# Mutating a nanobody against a Cytophagales DUF3299 protein

The target is a DUF3299 domain-containing protein from Cytophagales.

Target sequence: MKKILGLVFVLCLFIGAESQAQQKISWEQLQDVKFKRRYNATYDAFFHYPVFGNKVKALEGKDVILTGYMIPLDVAAGMYALSAVPYSMCFFCGGAGPESVLGLIFKKPGRRYRTDEYISFRGTFRLNAADVENFNYILEEAVLVPS

Starting nanobody, numbered sequentially along the chain: EVQLQASGGGLVQAGGSLRLSCAASGRFFIWSVQAWFRQAPGKEREFVTAINWFMNNPSYTDSVKGRFTISRDNAKNTVYLEMNSLKPEDTAVYYCATILSAINAEYYDDEDFDYWGQGTQVTVSS

Co-folded model of the target and the binder:
Amino acid sequence: MKKILGLVFVLCLFIGAESQAQQKISWEQLQDVKFKRRYNATYDAFFHYPVFGNKVKALEGKDVILTGYMIPLDVAAGMYALSAVPYSMCFFCGGAGPESVLGLIFKKPGRRYRTDEYISFRGTFRLNAADVENFNYILEEAVLVPS
Amino acid sequence: EVQLQASGGGLVQAGGSLRLSCAASGRFFIWSVQAWFRQAPGKEREFVTAINWFMNNPSYTDSVKGRFTISRDNAKNTVYLEMNSLKPEDTAVYYCATILSAINAEYYDDEDFDYWGQGTQVTVSS
Repeated sequence: MKKILGLVFVLCLFIGAESQAQQKISWEQLQDVKFKRRYNATYDAFFHYPVFGNKVKALEGKDVILTGYMIPLDVAAGMYALSAVPYSMCFFCGGAGPESVLGLIFKKPGRRYRTDEYISFRGTFRLNAADVENFNYILEEAVLVPS
Repeated sequence: EVQLQASGGGLVQAGGSLRLSCAASGRFFIWSVQAWFRQAPGKEREFVTAINWFMNNPSYTDSVKGRFTISRDNAKNTVYLEMNSLKPEDTAVYYCATILSAINAEYYDDEDFDYWGQGTQVTVSS
């Protein structure tokens, strides 16, 4: 009986340790999404809205690392994106659509970035299902991960 | 409701230049595509050029490559077409069009575009 209690205690500790590890995620995982065309009354127009799959929903709120191509869209407005493909390529060819881009919200003002720098960021992963003025994937409190 | 107003057309001699503008009633969205189409008398409307929010390399129909440049000013909700080295065969009504929320594919067919301006006449004399 005493040996069985010790074994259970050790298993619980290993499970707890794994839950604290930062997740490296991939653009392939972010393809777990479909798009539905719906009317938006505020803009009197149709938009494509994301319908997130279970694998992507499971990432929401987690501390993650994602690597991609930096796109400084509007530096004055603080608008930065991380992309699965270089900016100079055709985004919407062959399924490289909205699921291939993620908005960055920096924890602190960062350095100057060039378009298509291939870099990693760490932050809190968020899903946006409803706001047509923003990215569908957002990395909040984003910080640069040194190579 | 999205409204588009094309302007800047006129009469110009061959070899001349014009700049067309397309003002939108609202902002461009991050997944939007803007395009120019043209329709010459007695012909079907044809694709000229398109730009999206992320694309660094806009698409052009072959007959205008190197002569026409599409650009966008997000602060003014306006798309431009700079037309240089104009030829009599460029004579047409020019229409701007938009898709607010694109998800894939190159956009060459007028069926793909949700909203259209009324157009502006360009006439190139020989």

All structures and effects on binding described here are computed, not measured.

## Round 1: R27L and E106R

The predicted effect of R27L with E106R on binding is severely detrimental. Binder Arg27, in CDR1, starts out packed against target Glu133 in a salt bridge, while Glu106 in CDR3 has no stable partner. Leucine cannot pair with that charge, which may contribute, but the variant cannot be placed reliably and either mutation could be responsible. The starting nanobody remains the working design.

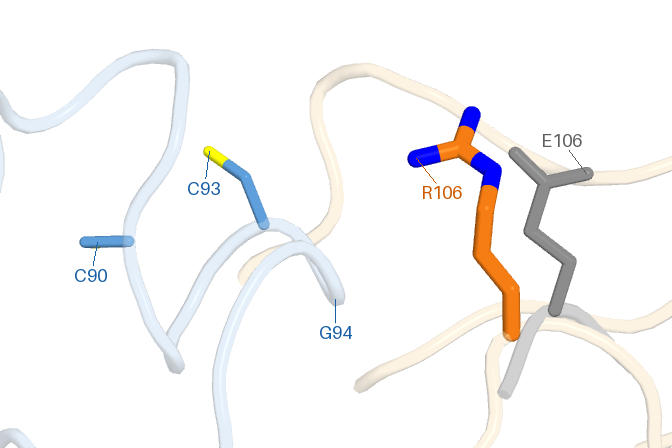
E106R with target Cys90, Cys93 and Gly94, showing the old side chain in gray, the new one in orange and target residues in blue. Here and below, any dashes link polar atoms that lie close in one sampled model; the description keeps to bonds found in a majority of the models.

## Round 2: N104M

The expected effect of N104M on affinity is strongly detrimental. Asn104, in the binder's CDR3, only grazes target Phe92, yet methionine leaves the complex without a well-defined arrangement. Perhaps a longer hydrophobic side chain fits poorly beside this target loop. The mutation is dropped.

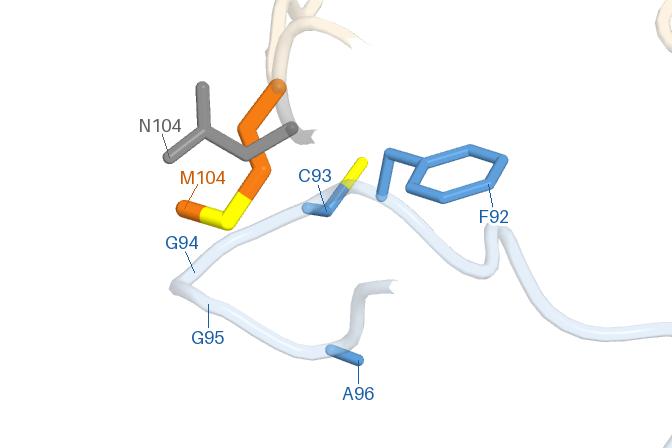
N104M laid onto the earlier design's pose, with target Phe92, Cys93, Gly94, Gly95 and Ala96.

## Round 3: A105D

In this binder, A105D does not appreciably alter predicted binding. Ala105 in CDR3 shares a main-chain hydrogen bond with target Phe92, whereas aspartate packs against that residue instead. Binder Arg27 also loses its packing with target Glu133. The exchange seems roughly even, and Ala105 stays.

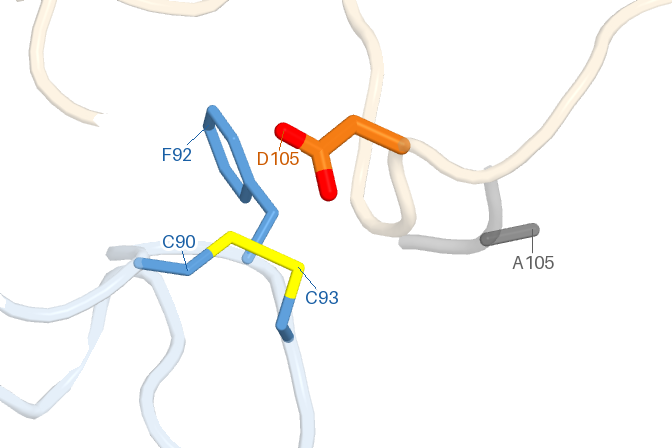
A105D with target Cys90, Phe92 and Cys93, the old binder laid onto the new pose.

## Round 4: M55I

Variant M55I is modelled as a compromised binder. Met55 in CDR2 just brushes target Tyr87, while isoleucine nestles against target Leu73, Tyr87 and Phe92. Binder Asn56 trades its packing on Tyr87 for a backbone hydrogen bond, and binder Tyr115 gains a bond to the main chain of target Tyr43. These apparent gains do not explain the decline, and Met55 is retained.

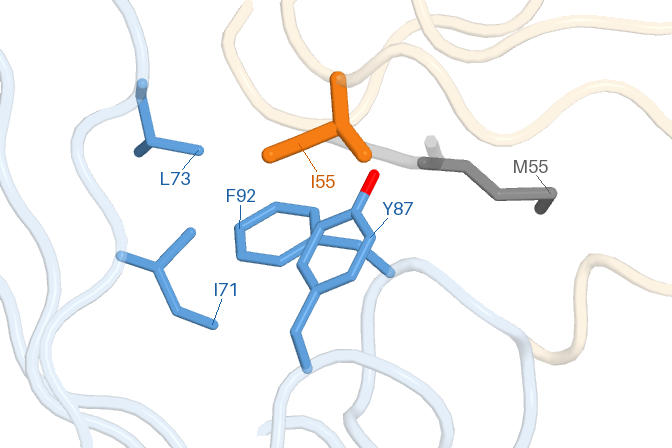
M55I with target Ile71, Leu73, Tyr87 and Phe92, the old binder laid onto the new pose.

## Round 5: F29S and E106M

The computed effect of F29S with E106M on binding is detrimental. Phe29 in CDR1 lies against target Tyr43, Phe47, Val132 and Glu133, of which serine keeps only Glu133. Binder Met106 picks up target Gly94, and binder Tyr115 bonds to the target backbone at Tyr43 and Asp44. Those additions probably cannot repay the loss of a ring from a largely hydrophobic patch, although the two mutations are not separated. Neither is kept.

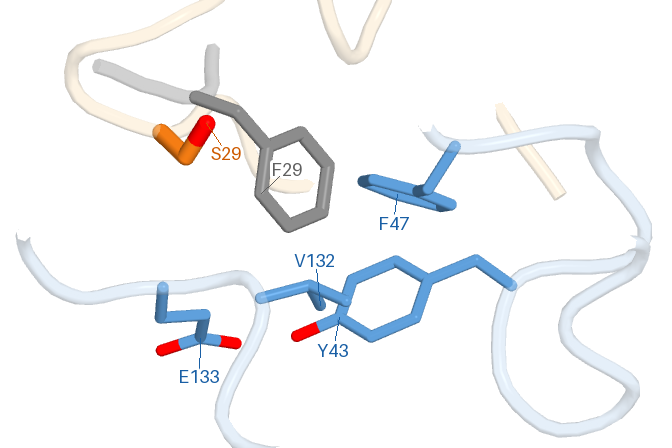
F29S with target Tyr43, Phe47, Val132 and Glu133.

## Round 6: L100R

For L100R, the expected effect on affinity is sharply detrimental. Leu100 in CDR3 rests on target Phe47, and with arginine there the nanobody finds no dependable placement. The likely trouble is a long, charged side chain where a compact hydrophobic one covers an aromatic ring. Leu100 stays.

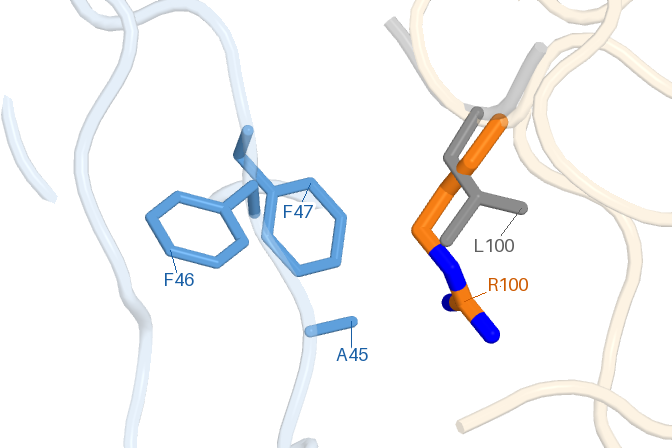
L100R with target Ala45, Phe46 and Phe47.

## Round 7: L100R and S101F

In this binder, L100R with S101F greatly reduces predicted binding. Ser101 in CDR3 packs against target Phe47 and His48, and hydrogen-bonds to His48 through both its backbone and its hydroxyl. The variant's geometry is too uncertain to read. Since L100R is very damaging alone, this says little about phenylalanine, and the pair is discarded.

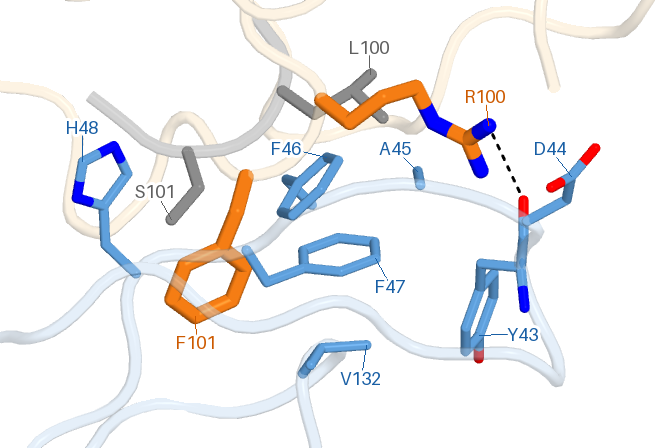
S101F and L100R with target Tyr43, Ala45, Phe47, His48 and Val132 among the residues drawn.

## Round 8: N52D and N104I

The variant carrying N52D and N104I is predicted to be a badly compromised binder. Asn52 in CDR2 leans on target Phe92, which binder Asn104 also skims. A new charge beside that ring could be costly, as could a branched side chain near the loop, but no trustworthy complex emerges to distinguish them. Both asparagines are retained.

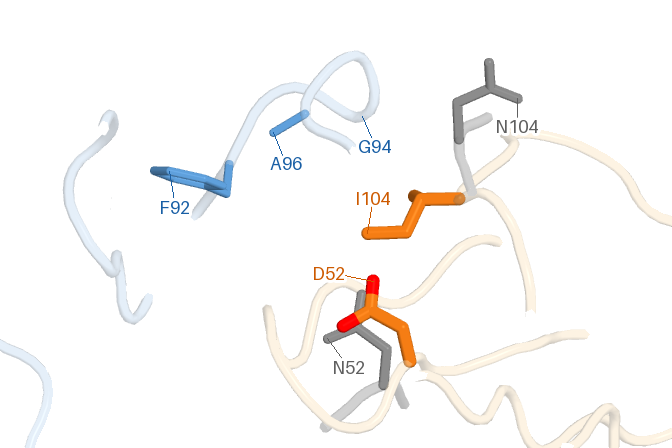
N104I and N52D with target Phe92, Gly94 and Ala96.

## Round 9: F29N and S101A

The modelled effect of F29N with S101A on binding is highly detrimental. Binder Phe29 and Ser101 both touch target Phe47, and the mutations remove an aromatic ring along with the hydroxyl that bonds to target His48. Either loss might matter, and the new contacts cannot be assigned with confidence. The working design is unchanged.

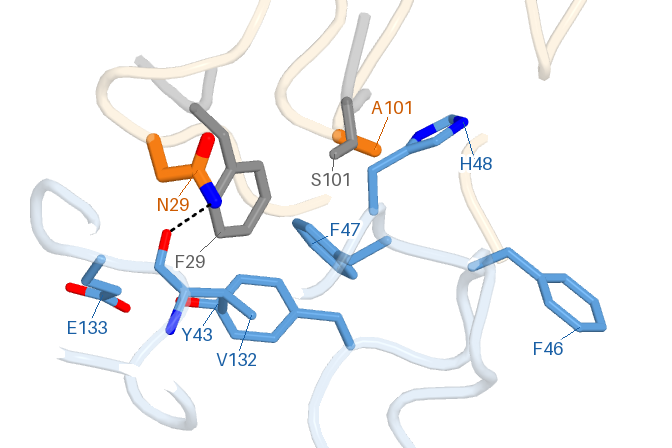
F29N and S101A with target Tyr43, Phe46, Phe47, His48, Val132 and Glu133.

## Round 10: R27E and S101G

The expected effect on affinity of R27E with S101G is severely detrimental. Glutamate at binder position 27 replaces the salt-bridge partner of target Glu133 with a like charge, while glycine removes the hydroxyl of binder Ser101 and may loosen CDR3. Both are plausible causes, though the binding mode is unresolved. Neither mutation carries forward.

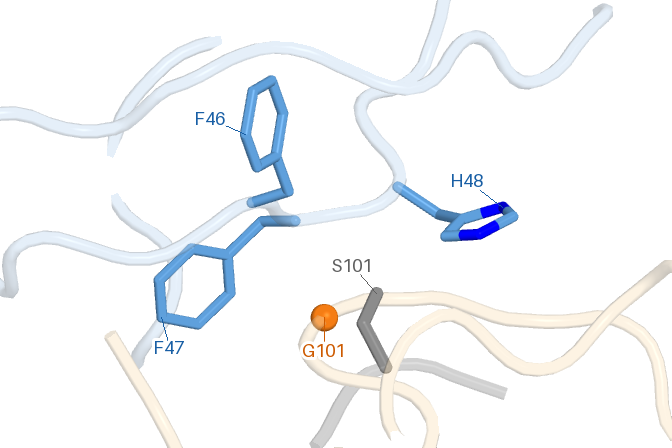
S101G with target Phe46, Phe47 and His48.

## Round 11: N104I

In this binder, N104I drastically reduces computed binding. The light touch of binder Asn104 on target Phe92 gives way to an ill-defined complex, so this mutation could account for round 8 without N52D. Together with N104M, it suggests that the site tolerates hydrophobic bulk poorly. The starting sequence is still the working design.

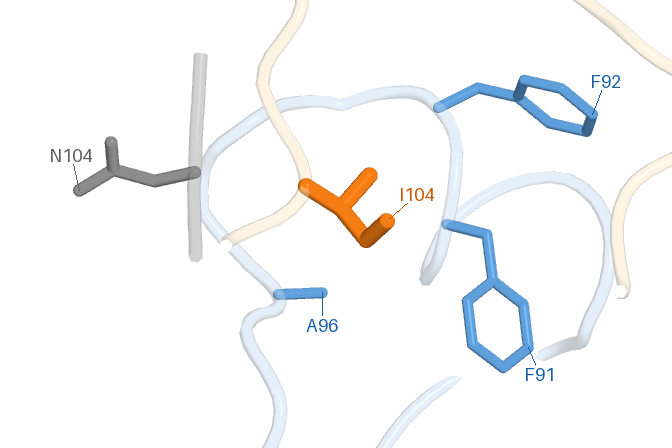
N104I with target Phe91, Phe92 and Ala96.

## Round 12: W31F and N104G

The variant with W31F and N104G behaves as an improved binder in the prediction. Trp31 in CDR1 contacts target Phe92, Pro98, Val101 and Phe135. The smaller phenylalanine keeps Phe92 and Phe135 and exchanges the others for Phe91 and Asn134. Binder Gly104 lies lightly along target Gly94, Ala96, Gly97 and Pro98. Nearby, binder Ile99 gains target His48, while binder Ile103 releases target Pro98.

Phenylalanine may fit the aromatic cluster better, and glycine may let CDR3 settle beside the glycine-rich target loop, but neither can be credited alone. Both enter the working design.

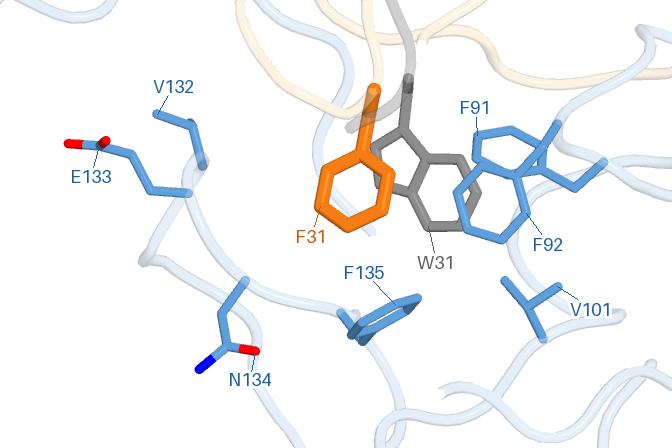
W31F with target Phe91, Phe92, Val101, Val132, Glu133, Asn134 and Phe135.

## Round 13: D112F

The predicted effect of D112F on binding is favorable. Neither aspartate nor phenylalanine at this CDR3 position holds a lasting contact with the target. The changes appear in CDR1, where binder Ile30 gains target Asn134 and Phe135, and binder Phe31 swaps target Asn134 for Pro98. An indirect effect on loop shape is possible, but the contacts do not establish a cause. Phe112 joins the working design.

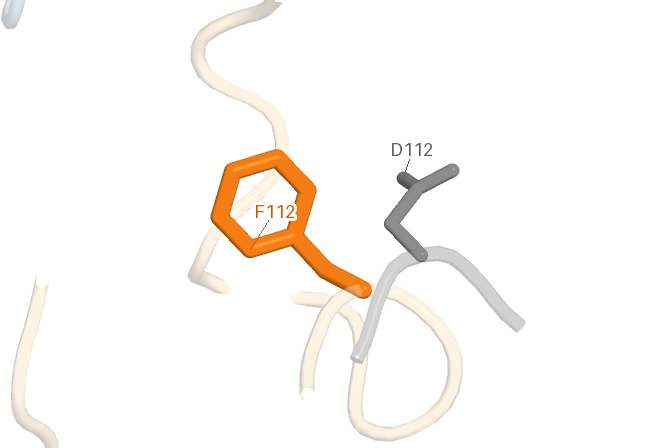
D112F, with no target residue close enough to be drawn.

## Round 14: Q34R and P58L

Essentially no effect on affinity is expected from Q34R with P58L. Binder positions 34 in CDR1 and 58 in CDR2 have no persistent target partner before or after. The contact shifts at binder Ile30 and Phe31 from round 13 reverse with little consequence, which argues against their explaining that gain. The pair is left out.

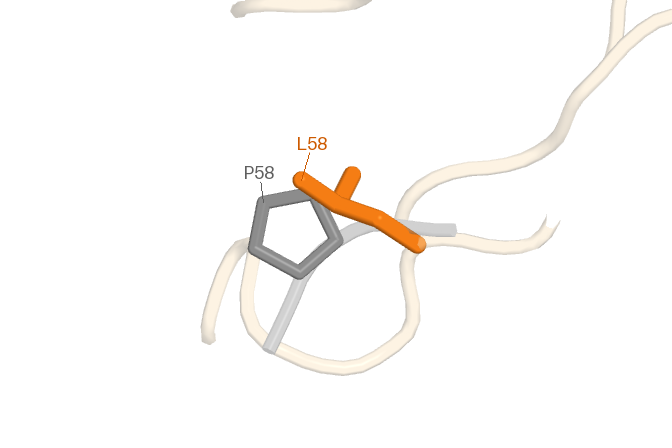
P58L, with no target residue near enough to appear.

## Round 15: F54I

In this binder, F54I leaves modelled binding about the same. Phe54 in CDR2 covers target Leu73, Met79 and Phe92. Isoleucine keeps the last two, while neighboring binder Met55 now packs against target Leu73, Tyr87 and Phe92, possibly compensating for the smaller side chain. The working design keeps Phe54.

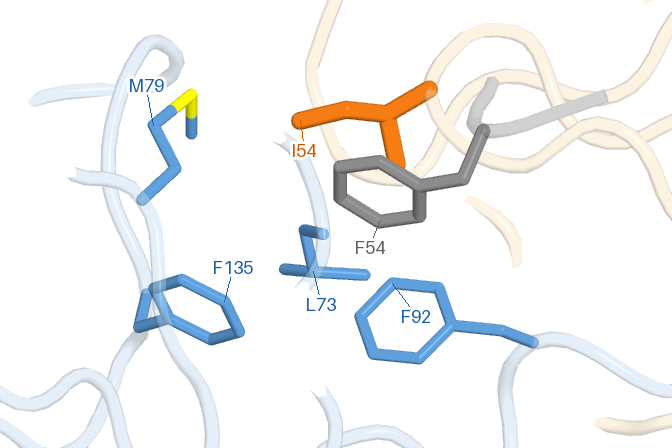
F54I with target Leu73, Met79, Phe92 and Phe135.

## Round 16: S101Y and I103Y

The variant with S101Y and I103Y is predicted to be an improved binder. Binder Tyr101 gives up serine's bonds to target His48 but retains target Phe47 and extends to Pro98, Val132 and Asn136. It also hydrogen-bonds to target Asn136 and the backbone of Asn134. Binder Tyr103 keeps isoleucine's contacts with target Phe35 and His48 while losing Pro98, and binder Ile99 regains His48.

A ring tipped with a hydroxyl seems well suited to the mixed hydrophobic and polar surface facing binder position 101, though the gain belongs to the pair. Both mutations are kept.

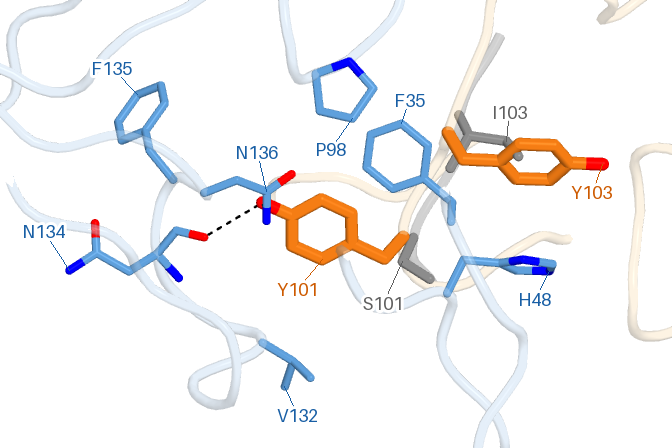
S101Y and I103Y with target Phe35, His48, Pro98, Val132, Asn134, Phe135 and Asn136.

## The resulting design and what the target favors

The best design carries W31F, S101Y, I103Y, N104G and D112F. It is predicted to bind far better than the starting nanobody, through a confidently modelled interface.

Final sequence: EVQLQASGGGLVQAGGSLRLSCAASGRFFIFSVQAWFRQAPGKEREFVTAINWFMNNPSYTDSVKGRFTISRDNAKNTVYLEMNSLKPEDTAVYYCATILYAYGAEYYDDEFFDYWGQGTQVTVSS

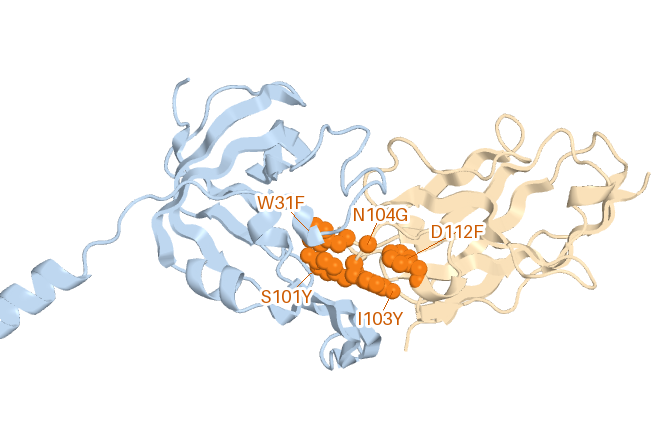
The whole final complex, with the target in pale blue, the binder in pale orange and side chains that differ from the start as orange spheres.

The predictions favor an aromatic, hydrophobic interface built around two target patches. Around target Phe47 and His48, they favor a ring at binder position 29, leucine at 100 and the tyrosine pair at 101 and 103, with Tyr101 adding hydrogen bonds. Around target Phe91 and Phe92, they favor binder Phe31 together with Gly104, and accept either phenylalanine or isoleucine at 54. Salt bridges from binder Arg27 to target Glu133 and from binder Asp114 to target Arg37 accompany this packing, although neither is tested alone. Binder Phe112 is favored without any steady contact.

The clearest things to avoid in the binder are arginine at 100, methionine or isoleucine at 104 and, less severely, isoleucine at 55. Small polar residues at 29 and loss of the positive charge at 27 also look unfavorable in the predictions, though that evidence comes only from paired mutations.